Redesigning an antibody against 7-alpha-hydroxysteroid dehydrogenase

The target was 7-alpha-hydroxysteroid dehydrogenase from Klebsiella pneumoniae, represented by a sequence that may be only part of the enzyme. The site spanned two helices, nearby loops and the start of a strand.

Target sequence: MNNSAKIALVTGGSRGLGRATVEALAQRGVNVVLTYKTCLAEANEVVTRVEALGARAIALPFSAGRNRHL

Starting antibody Fv, with heavy and light variable domains: VH: EVQLVESGGGLVKPGGSLRLSCAASGFTIGNANSNWVRQAPGKGLEWVGRIKKKAAGAPTDYAAPVKGRFTISRDDSKNTLYLQMNSLKSEDTAVYYCTTVELDLSTGSLYFYWGQGTLVTVSS VL: QSVLTQPPSVSGAPGQRVTISCTGSSSNIGGGRYVYWYQQLPGTAPKLIIYGDNLRPSGVPDRFSASKSGPSASLAITGLQAEDEADYYCQSYDNSVNNATVFGTGTKVTVL

This is the structural model for those sequences.
């Protein structure tokens, strides 16, 4: 795959423009790390869609301050 | 209506070969990620292998017990998935299912399909 | 080869709640890989009832729900009905085995 080694970070990737961006990247074979604020189910839907497009994704909760993780 | 129909199962002796087919109707199988899953009589589900959608380059992956003996392929002109099984062993006896995941880009809908299975019996 | 561990059986009376555990490892569920759940009625092919850890496909009643914490996942069936008597399998992906699909050992749900 031409873009299989690429990884993109998309903040707010579980809905709206962020979700559209994640799915467009997945169609191009780009793997995605996305963040979401509150709705785990929305994030899980997006990750499932990326996997169905043939790419990989992980969803991380957005957190402020000292507890940020990737 | 969407269907996946497996065929080609039967009785075969150890060391033999068999080719299974999974005919898709109601959707384009090349737009889906496809897997073969088997279930030995009275046992649980076991993954056999996958072929990803055409747009992803159609890469294949296999479970360790079948790697080197089984080959997954797809004929887009016939809308059909295949499993070529060589060097068959008694532990390959199972019902073989094809299963697909498709994201329909025109509607944005996710679809998950399973066939009804075809029985392969490997016995002397 | 990785396997997801489930109890062999659980049972409940009609109307009750049952749960089915699914325990993996850091290379699959504990590594952030998503969990799927399948129902297999006697003599039939499996049917997907949960995808993406906790999402229901269209047509699956909301009395089926699922959650995940660390290396473990759980399927809950509330309002248990006779038609829920079936085998249930969890499924995930394993990072250590070239993205292999891994299934749980299966759980028979009995309605008393």
């Amino acid at each position: 795959m031409n873009n299989s080694a690429k990884i993109a970070l998309v903040t707010g990737g579980s809905r709206g423009l962020g979700r559209a961006t994640v799915e467009a990247l997945a169609q191009r074979g780009v793997n995605v790390v996305l963040t979401y604020k509150t709705c785990l189910a929305e994030a899980n839907e997006v990750v499932t869609r990326v996997e169905a497009l043939g790419a990989r994704a992980i969803a991380l909760p957005f957190s402020a301050g000292r507890n940020r993780h990737l | 209506e969407v269907q996946l129909v497996e065929s080609g199962g039967g009785l075969v002796k150890p060391g033999g070969s068999l080719r299974l087919s999974c005919a898709a109707s109601g959707f384009t199988i090349g737009n889906a990620n496809s897997n073969w899953v088997r279930q030995a009589p009275g046992k649980g589900l076991e993954w056999v292998g996958r072929i990803k959608k055409k747009a992803a380059g159609a890469p294949t992956d296999y479970a360790a017990p079948v790697k080197g003996r089984f080959t997954i392929s797809r004929d887009d002109s016939k809308n059909t998935l295949y499993l070529q099984m060589n060097s068959l062993k008694s532990e390959d006896t199972a019902v073989y299912y094809c299963t697909t995941v498709e994201l329909d880009l025109s509607t944005g809908s996710l679809y998950f399909y399973w066939g009804q299975g075809t029985l392969v019996t490997v016995s002397s | 080869q990785s396997v997801l561990t489930q109890p062999p059986s659980v049972s409940g009376a009609p109307g009750q709640r049952v749960t089915i555990s699914c325990t993996g490892s850091s290379s699959n569920i504990g590594g952030g890989r998503y969990v799927y759940w399948y129902q297999q009625l006697p003599g039939t092919a499996p049917k997907l009832i949960i995808y993406g850890d906790n999402l229901r496909p269209s047509g699956v009643p909301d009395r089926f729900s699922a959650s995940k914490s660390g290396p473990s996942a759980s399927l809950a069936i509330t309002g248990l009905q006779a038609e829920d008597e079936a085998d249930y399998y969890c499924q995930s992906y394993d990072n250590s085995v070239n993205n292999a699909t891994v299934f749980g050992t299966g759980t028979k749900v009995t309605v008393l």

Residues are numbered sequentially along each chain, not by an antibody scheme. All structures and outcomes were computed from models of the interface, not measured. Each candidate was made from the best design up to that point, the incumbent, and compared with it.

The first candidate changed light Tyr34 to Arg in CDR-L1 and light Asn99 to Asp in CDR-L3. Predicted binding was stronger. The starting antibody could not be placed reliably on the target, but now light Arg34 lay against target Val47 and Glu51, with a hydrogen bond to target Asn44 and a backbone hydrogen bond to target Glu51. Light Asp99 formed a salt bridge with target Arg56, which a neutral amide cannot do. Either change could have helped anchor the light chain, and both were kept.

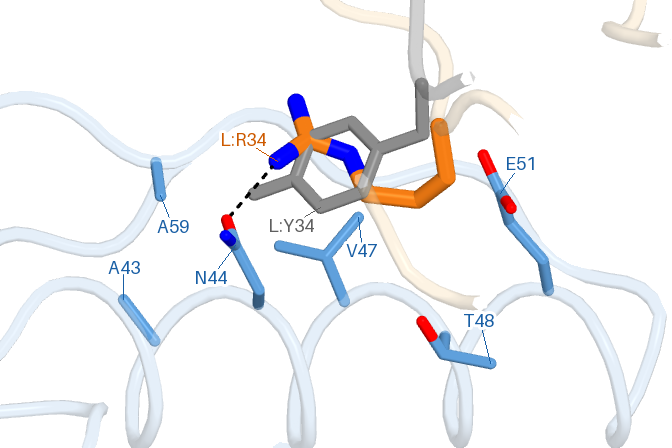
Light Tyr34 to Arg, with the old side chain gray, the new one orange and target residues, including Asn44, Val47 and Glu51, blue. Only one of the repeated predictions is pictured each time, with dashes for its possible hydrogen bonds; the description keeps to bonds found in a majority of the models.

Changing heavy Lys53 to Gln in CDR-H2 and light Leu55 to Asn in CDR-L2 was predicted to stabilize the complex. The lysine had only grazed target Leu53, whereas the glutamine hydrogen-bonded to that residue's backbone and to target Gln27. An amide both donates and accepts hydrogen bonds, which may have suited this spot. Light Asn55 gave up the leucine's packing on target Ala41, Asn44 and Glu45. This candidate became the incumbent.

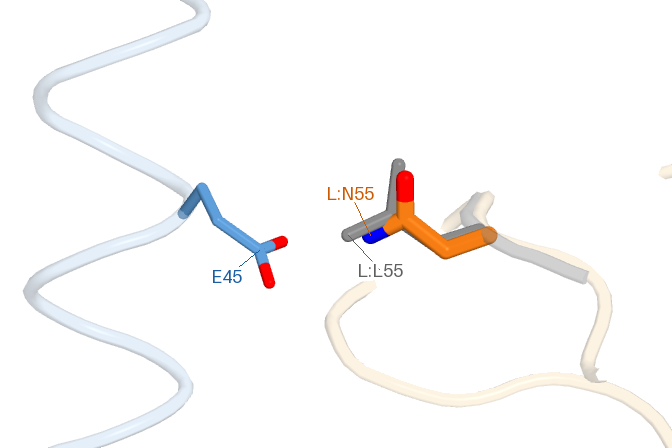
Light Leu55 to Asn near target Glu45, with the old binder laid onto the new pose.

Heavy Gly108 to Leu and heavy Phe112 to Arg, both in CDR-H3, were expected to hurt greatly. The glycine's backbone had bonded to target Arg49, and the phenylalanine had rested on target Ala52. The candidate had no dependable placement, so no new contacts could explain the result, and it was discarded.

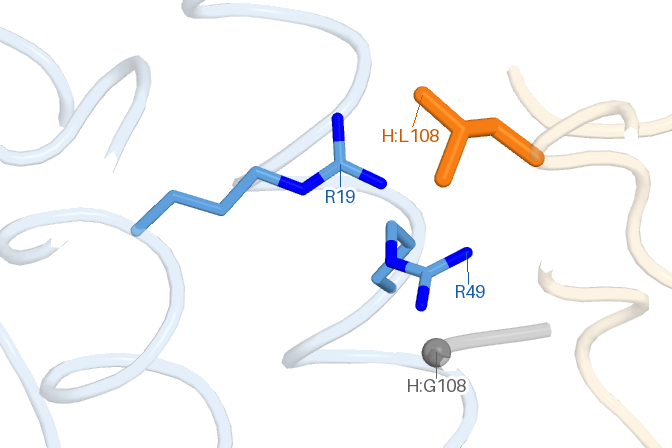
Heavy Gly108 to Leu, laid onto the earlier design's pose, near target Arg19 and Arg49.

With heavy Ala56 to Glu and heavy Pro59 to Ser in CDR-H2, predicted binding was much weaker. The alanine had packed against target Arg28, while the proline had made no lasting contact. A glutamate beside an arginine might promise a salt bridge, but no reliable complex emerged. Crowding or a loosened loop were possible causes. Neither change was kept.

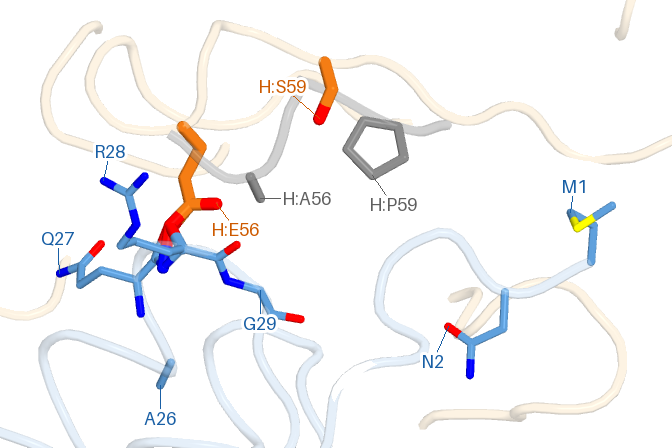
Heavy Ala56 to Glu and Pro59 to Ser, with target Gln27, Arg28 and Gly29.

Heavy Gly57 to Ala in CDR-H2, paired with light Arg34 to Leu, was predicted to destabilize the complex. Heavy position 57 had no steady contact in either form. The leucine packed along target Asn44, Val47 and Thr48 but lacked the arginine's contacts with target Glu51. The antibody also shifted, losing hydrogen bonds to target Leu53 and Arg56. The incumbent stood.

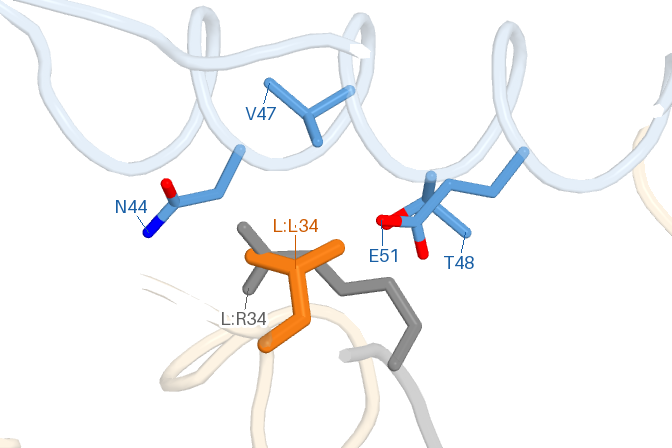
Light Arg34 to Leu beside target Asn44, Val47, Thr48 and Glu51.

The next candidate changed heavy Lys52 to Thr in CDR-H2 and light Arg34 to Thr, and its predicted binding was far weaker. The lysine had reached the backbone of target Gly54 with a hydrogen bond, while threonine scarcely touched that residue. Light Thr34 kept target Val47 and hydrogen-bonded to target Glu51, but covered less of the helix. Both positions may have needed reach, and the longer residues stayed.

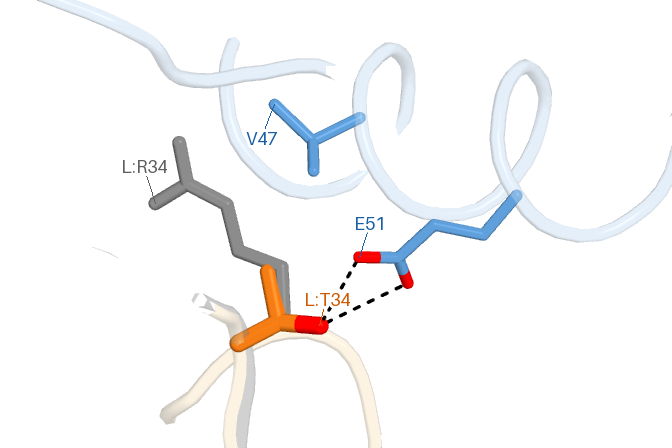
Light Arg34 to Thr near target Val47 and Glu51, with the old binder laid onto the new pose.

Heavy Lys52 to Gln with heavy Ala56 to Ile was expected to hurt severely. Yet the glutamine kept the hydrogen bond to target Gly54, losing only the packing there, and the isoleucine still met target Arg28. The contacts did not explain so large an effect. The pair was dropped.

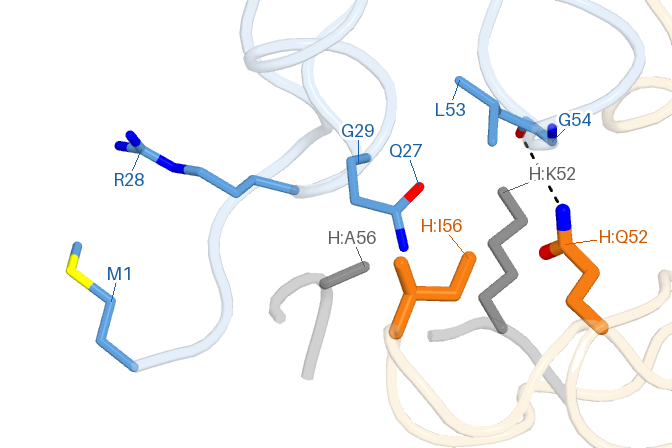
Heavy Ala56 to Ile and Lys52 to Gln near target Arg28 and Gly54.

Changing heavy Asn33 to Met in CDR-H1 and light Asn55 back to Leu was expected to help. Methionine gave up a hydrogen bond to the backbone of target Ala52 but still packed on target Leu53, a nonpolar neighbor that may have suited it better. Heavy Leu103 gained contact with target Glu23, and heavy Leu110 with target Ala52. Light position 55 only brushed target Glu45 either way, though its contribution could not be separated. Both changes entered the incumbent.

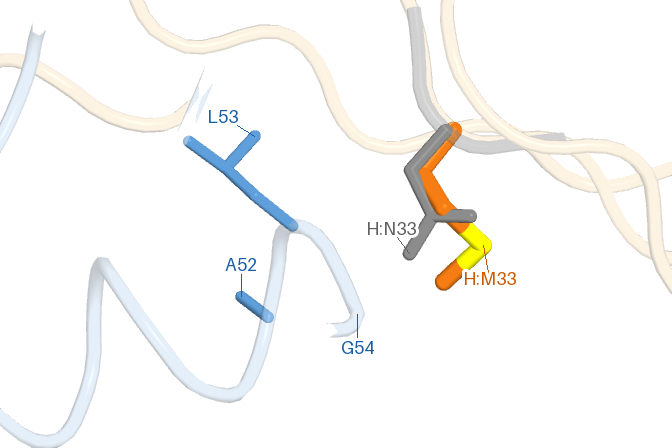
Heavy Asn33 to Met beside target Ala52, Leu53 and Gly54.

Heavy Ala32 to Glu in CDR-H1 and light Tyr93 to Leu in CDR-L3 gave weaker predicted binding. Neither original residue had made much contact. The glutamate now hydrogen-bonded to target Gln27, and the leucine packed on target Glu51. However, heavy Asn31 and heavy Ala55 lost their hold on target Gln27, suggesting that the new bond came at the expense of existing contacts. The candidate was set aside.

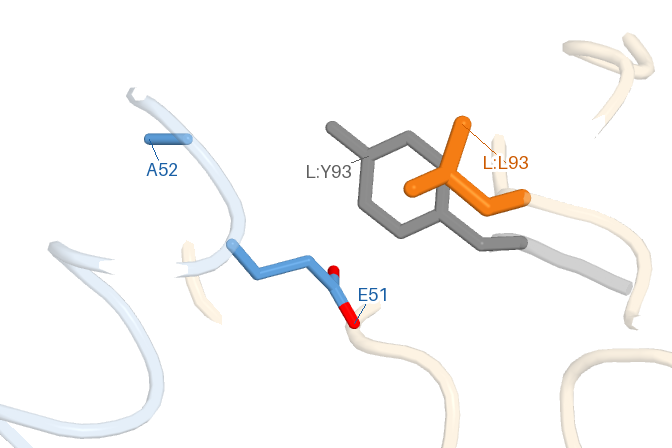
Light Tyr93 to Leu near target Glu51 and Ala52.

Heavy Ala32 to Glu, this time with heavy Glu102 to Ile in CDR-H3, was predicted to destabilize the complex greatly. Heavy Glu32 hardly reached target Gln27, and heavy position 102 had no steady contact before or after. Heavy Asn31 and heavy Ala55 lost the same contacts again, and heavy Leu103 came away from target Arg49. The changes may have acted through loop shape, and neither was retained.

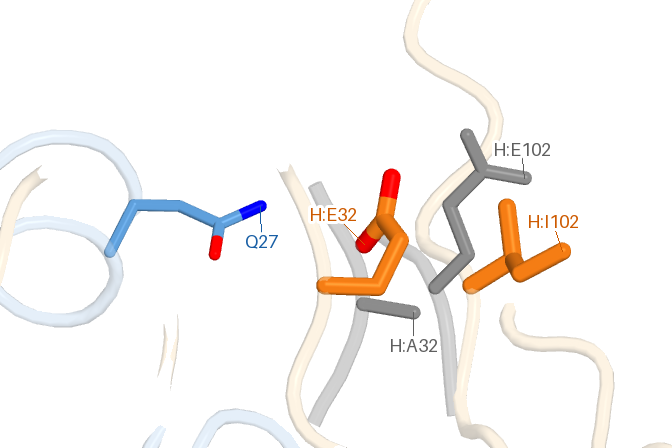
Heavy Ala32 to Glu and Glu102 to Ile, with target Gln27.

Heavy Asn31 to His in CDR-H1 and light Asp99 to Tyr were expected to hurt. Histidine preserved the backbone hydrogen bond to target Gln27. Tyrosine still lay against target Arg56 but could not form the salt bridge, and light Asn95 lost its backbone bond to that arginine. The missing charge was a plausible cause, although not tested alone. The incumbent was unchanged.

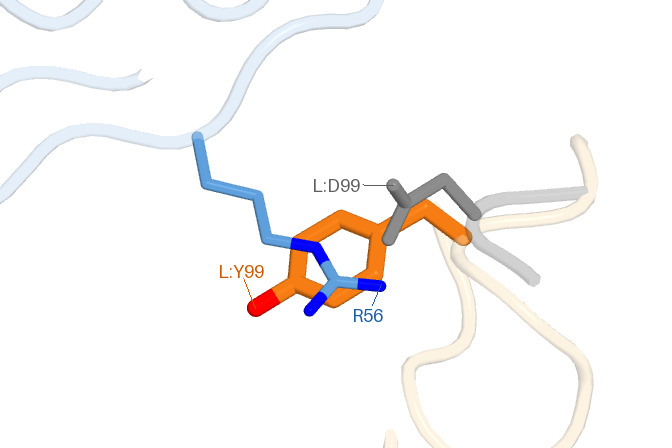
Light Asp99 to Tyr beside target Arg56.

After heavy Gln53 to Glu and light Tyr36 to Leu in CDR-L1, predicted binding was much weaker. Glutamate packed on target Gln27 and Leu53 but made neither of glutamine's hydrogen bonds. Despite its similar shape, a carboxylate has no hydrogen to donate to a backbone carbonyl, which may have mattered here. Light Leu36 also lost the tyrosine's faint contact with target Thr48 and Ala52. Both were rejected.

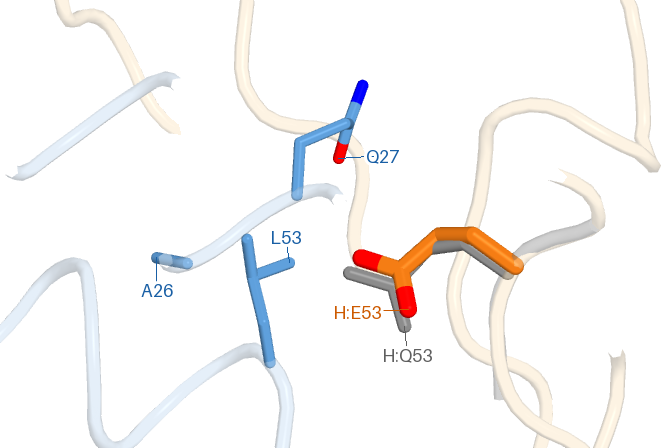
Heavy Gln53 to Glu near target Ala26, Gln27 and Leu53.

Two CDR-H3 changes, heavy Ser109 to Asp and heavy Leu110 to Asn, were predicted to destabilize the complex markedly. The serine had made no steady contact, and the aspartate merely grazed target Arg49 without a salt bridge. The leucine had spanned target Arg49 and Ala52, whereas asparagine held only the arginine. Lost nonpolar packing probably contributed, and the incumbent remained.

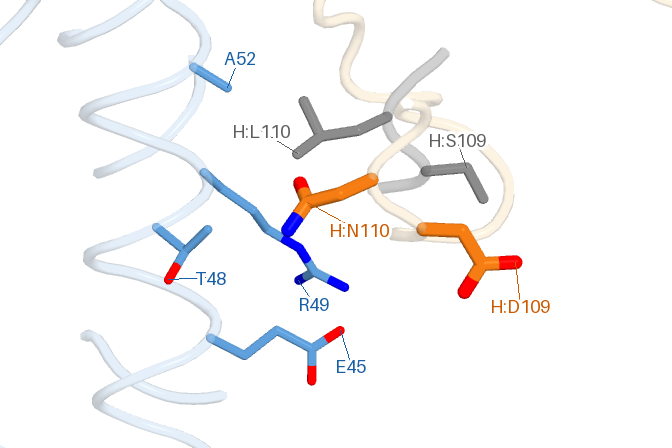
Heavy Leu110 to Asn and Ser109 to Asp near target Arg49 and Ala52.

Heavy Leu103 to Lys with heavy Gly108 to Leu, also in CDR-H3, was expected to hurt greatly. Heavy Leu103 had packed on target Glu23, Arg49 and Leu53. Lysine gained a salt bridge to the glutamate, but lost the other packing and brought its positive charge near the arginine, possibly a poor exchange. Heavy Leu108 kept the backbone bond to target Arg49, but remained suspect because both candidates carrying it fared badly. Neither change was adopted.

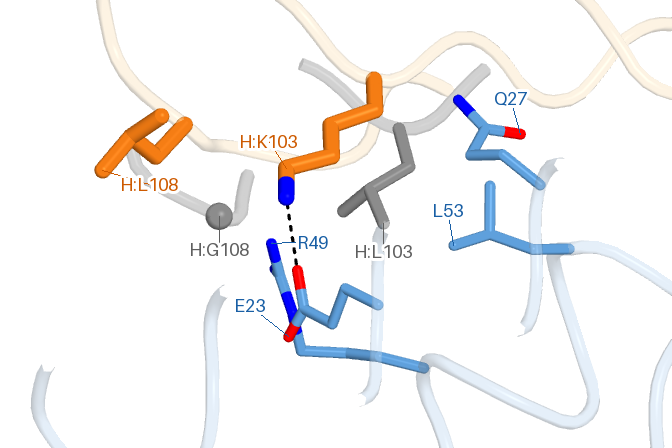
Heavy Leu103 to Lys and Gly108 to Leu near target Glu23, Arg49 and Leu53.

Heavy Ser109 to Asn and light Tyr93 to Leu left predicted binding about the same. The asparagine picked up a marginal contact with target Arg49, and the leucine, like the tyrosine, only skimmed target Glu51. This tolerance suggested that heavy Glu32 had been the greater liability in its earlier pairing with light Leu93. The incumbent was kept.

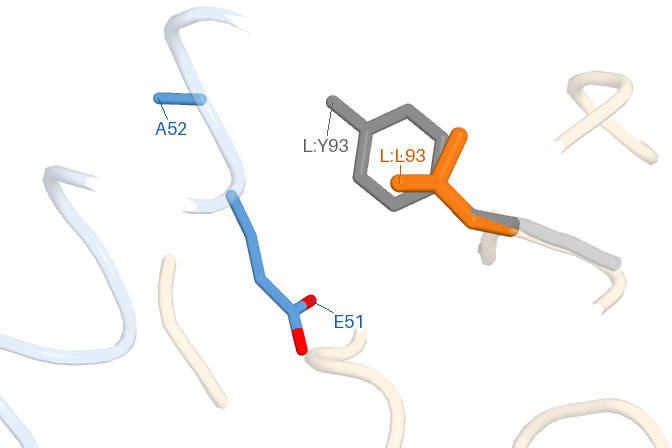
Light Tyr93 to Leu beside target Glu51 and Ala52.

Heavy Ala55 to Leu in CDR-H2 and light Asp99 to Glu were expected to make little difference. Leucine rested on target Gln27 and Arg28 as alanine had, and glutamate preserved the salt bridge to target Arg56. Charge seemed to matter more than length at light position 99. Neither change was carried forward.

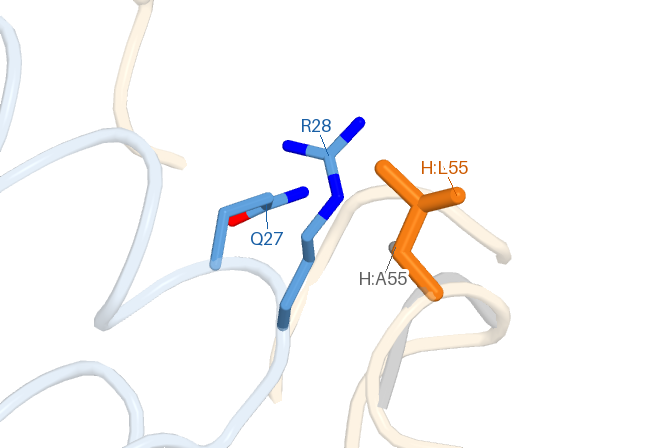
Heavy Ala55 to Leu beside target Gln27 and Arg28.

With heavy Leu110 to Ile and light Gly32 to Tyr in CDR-L1, predicted binding was weaker. Like asparagine before it, isoleucine kept target Arg49 but lost target Ala52, suggesting that shape mattered as well as nonpolar character. Heavy Leu103 and heavy Leu105 also lost some packing. The tyrosine found no steady partner where glycine had brushed target Glu51. The incumbent held.

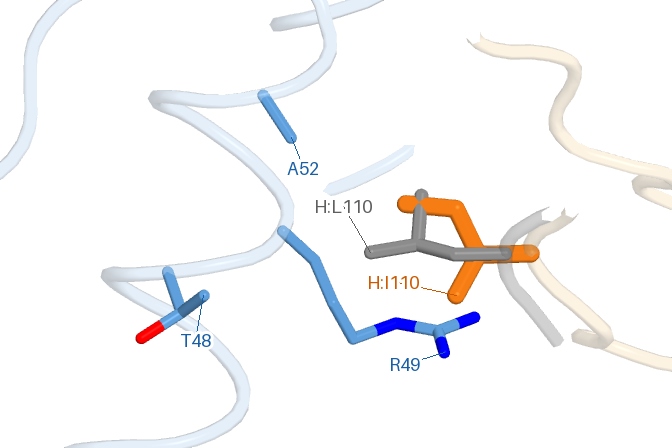
Heavy Leu110 to Ile near target Thr48, Arg49 and Ala52.

The best design overall carried heavy Asn33 to Met, heavy Lys53 to Gln, light Tyr34 to Arg and light Asn99 to Asp. Its interface was modelled with confidence, and its predicted binding was far stronger than the starting antibody's.

Final sequence: VH: EVQLVESGGGLVKPGGSLRLSCAASGFTIGNAMSNWVRQAPGKGLEWVGRIKQKAAGAPTDYAAPVKGRFTISRDDSKNTLYLQMNSLKSEDTAVYYCTTVELDLSTGSLYFYWGQGTLVTVSS VL: QSVLTQPPSVSGAPGQRVTISCTGSSSNIGGGRRVYWYQQLPGTAPKLIIYGDNLRPSGVPDRFSASKSGPSASLAITGLQAEDEADYYCQSYDNSVNDATVFGTGTKVTVL

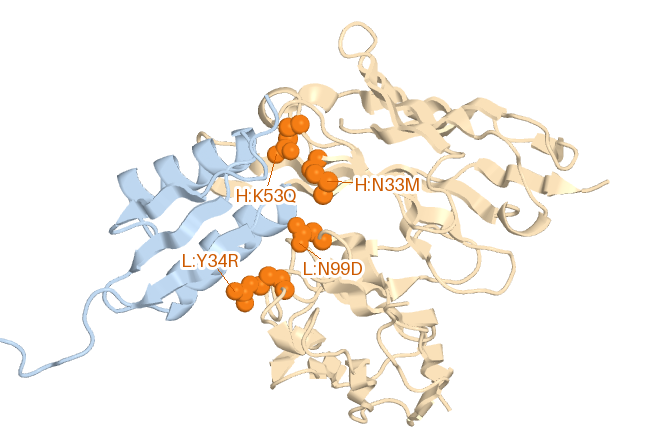
The whole final complex, with the target pale blue, the binder pale orange and side chains that differ from the start as orange spheres.

The predictions favored a nonpolar center flanked by polar contacts. In the center, heavy Met33, Leu103 and Leu110 together covered target Arg49, Ala52 and Leu53. On one flank, the preferred residues were an amide at heavy 53 for target Gln27 and the backbone of target Leu53, and a long lysine at heavy 52 for target Gly54. On the other, they were an arginine at light 34 along target Val47, Thr48 and Glu51, and either acid at light 99 for target Arg56.

Because the changes came in pairs, these preferences remained inferences. Within that limit, the predictions argued against enlarging heavy Ala56 or Gly108, putting charge at heavy 32, 53 or 103, and replacing heavy Leu110, even with its isomer. They favored preserving a well-fitted set of contacts over trading it for one new hydrogen bond or salt bridge.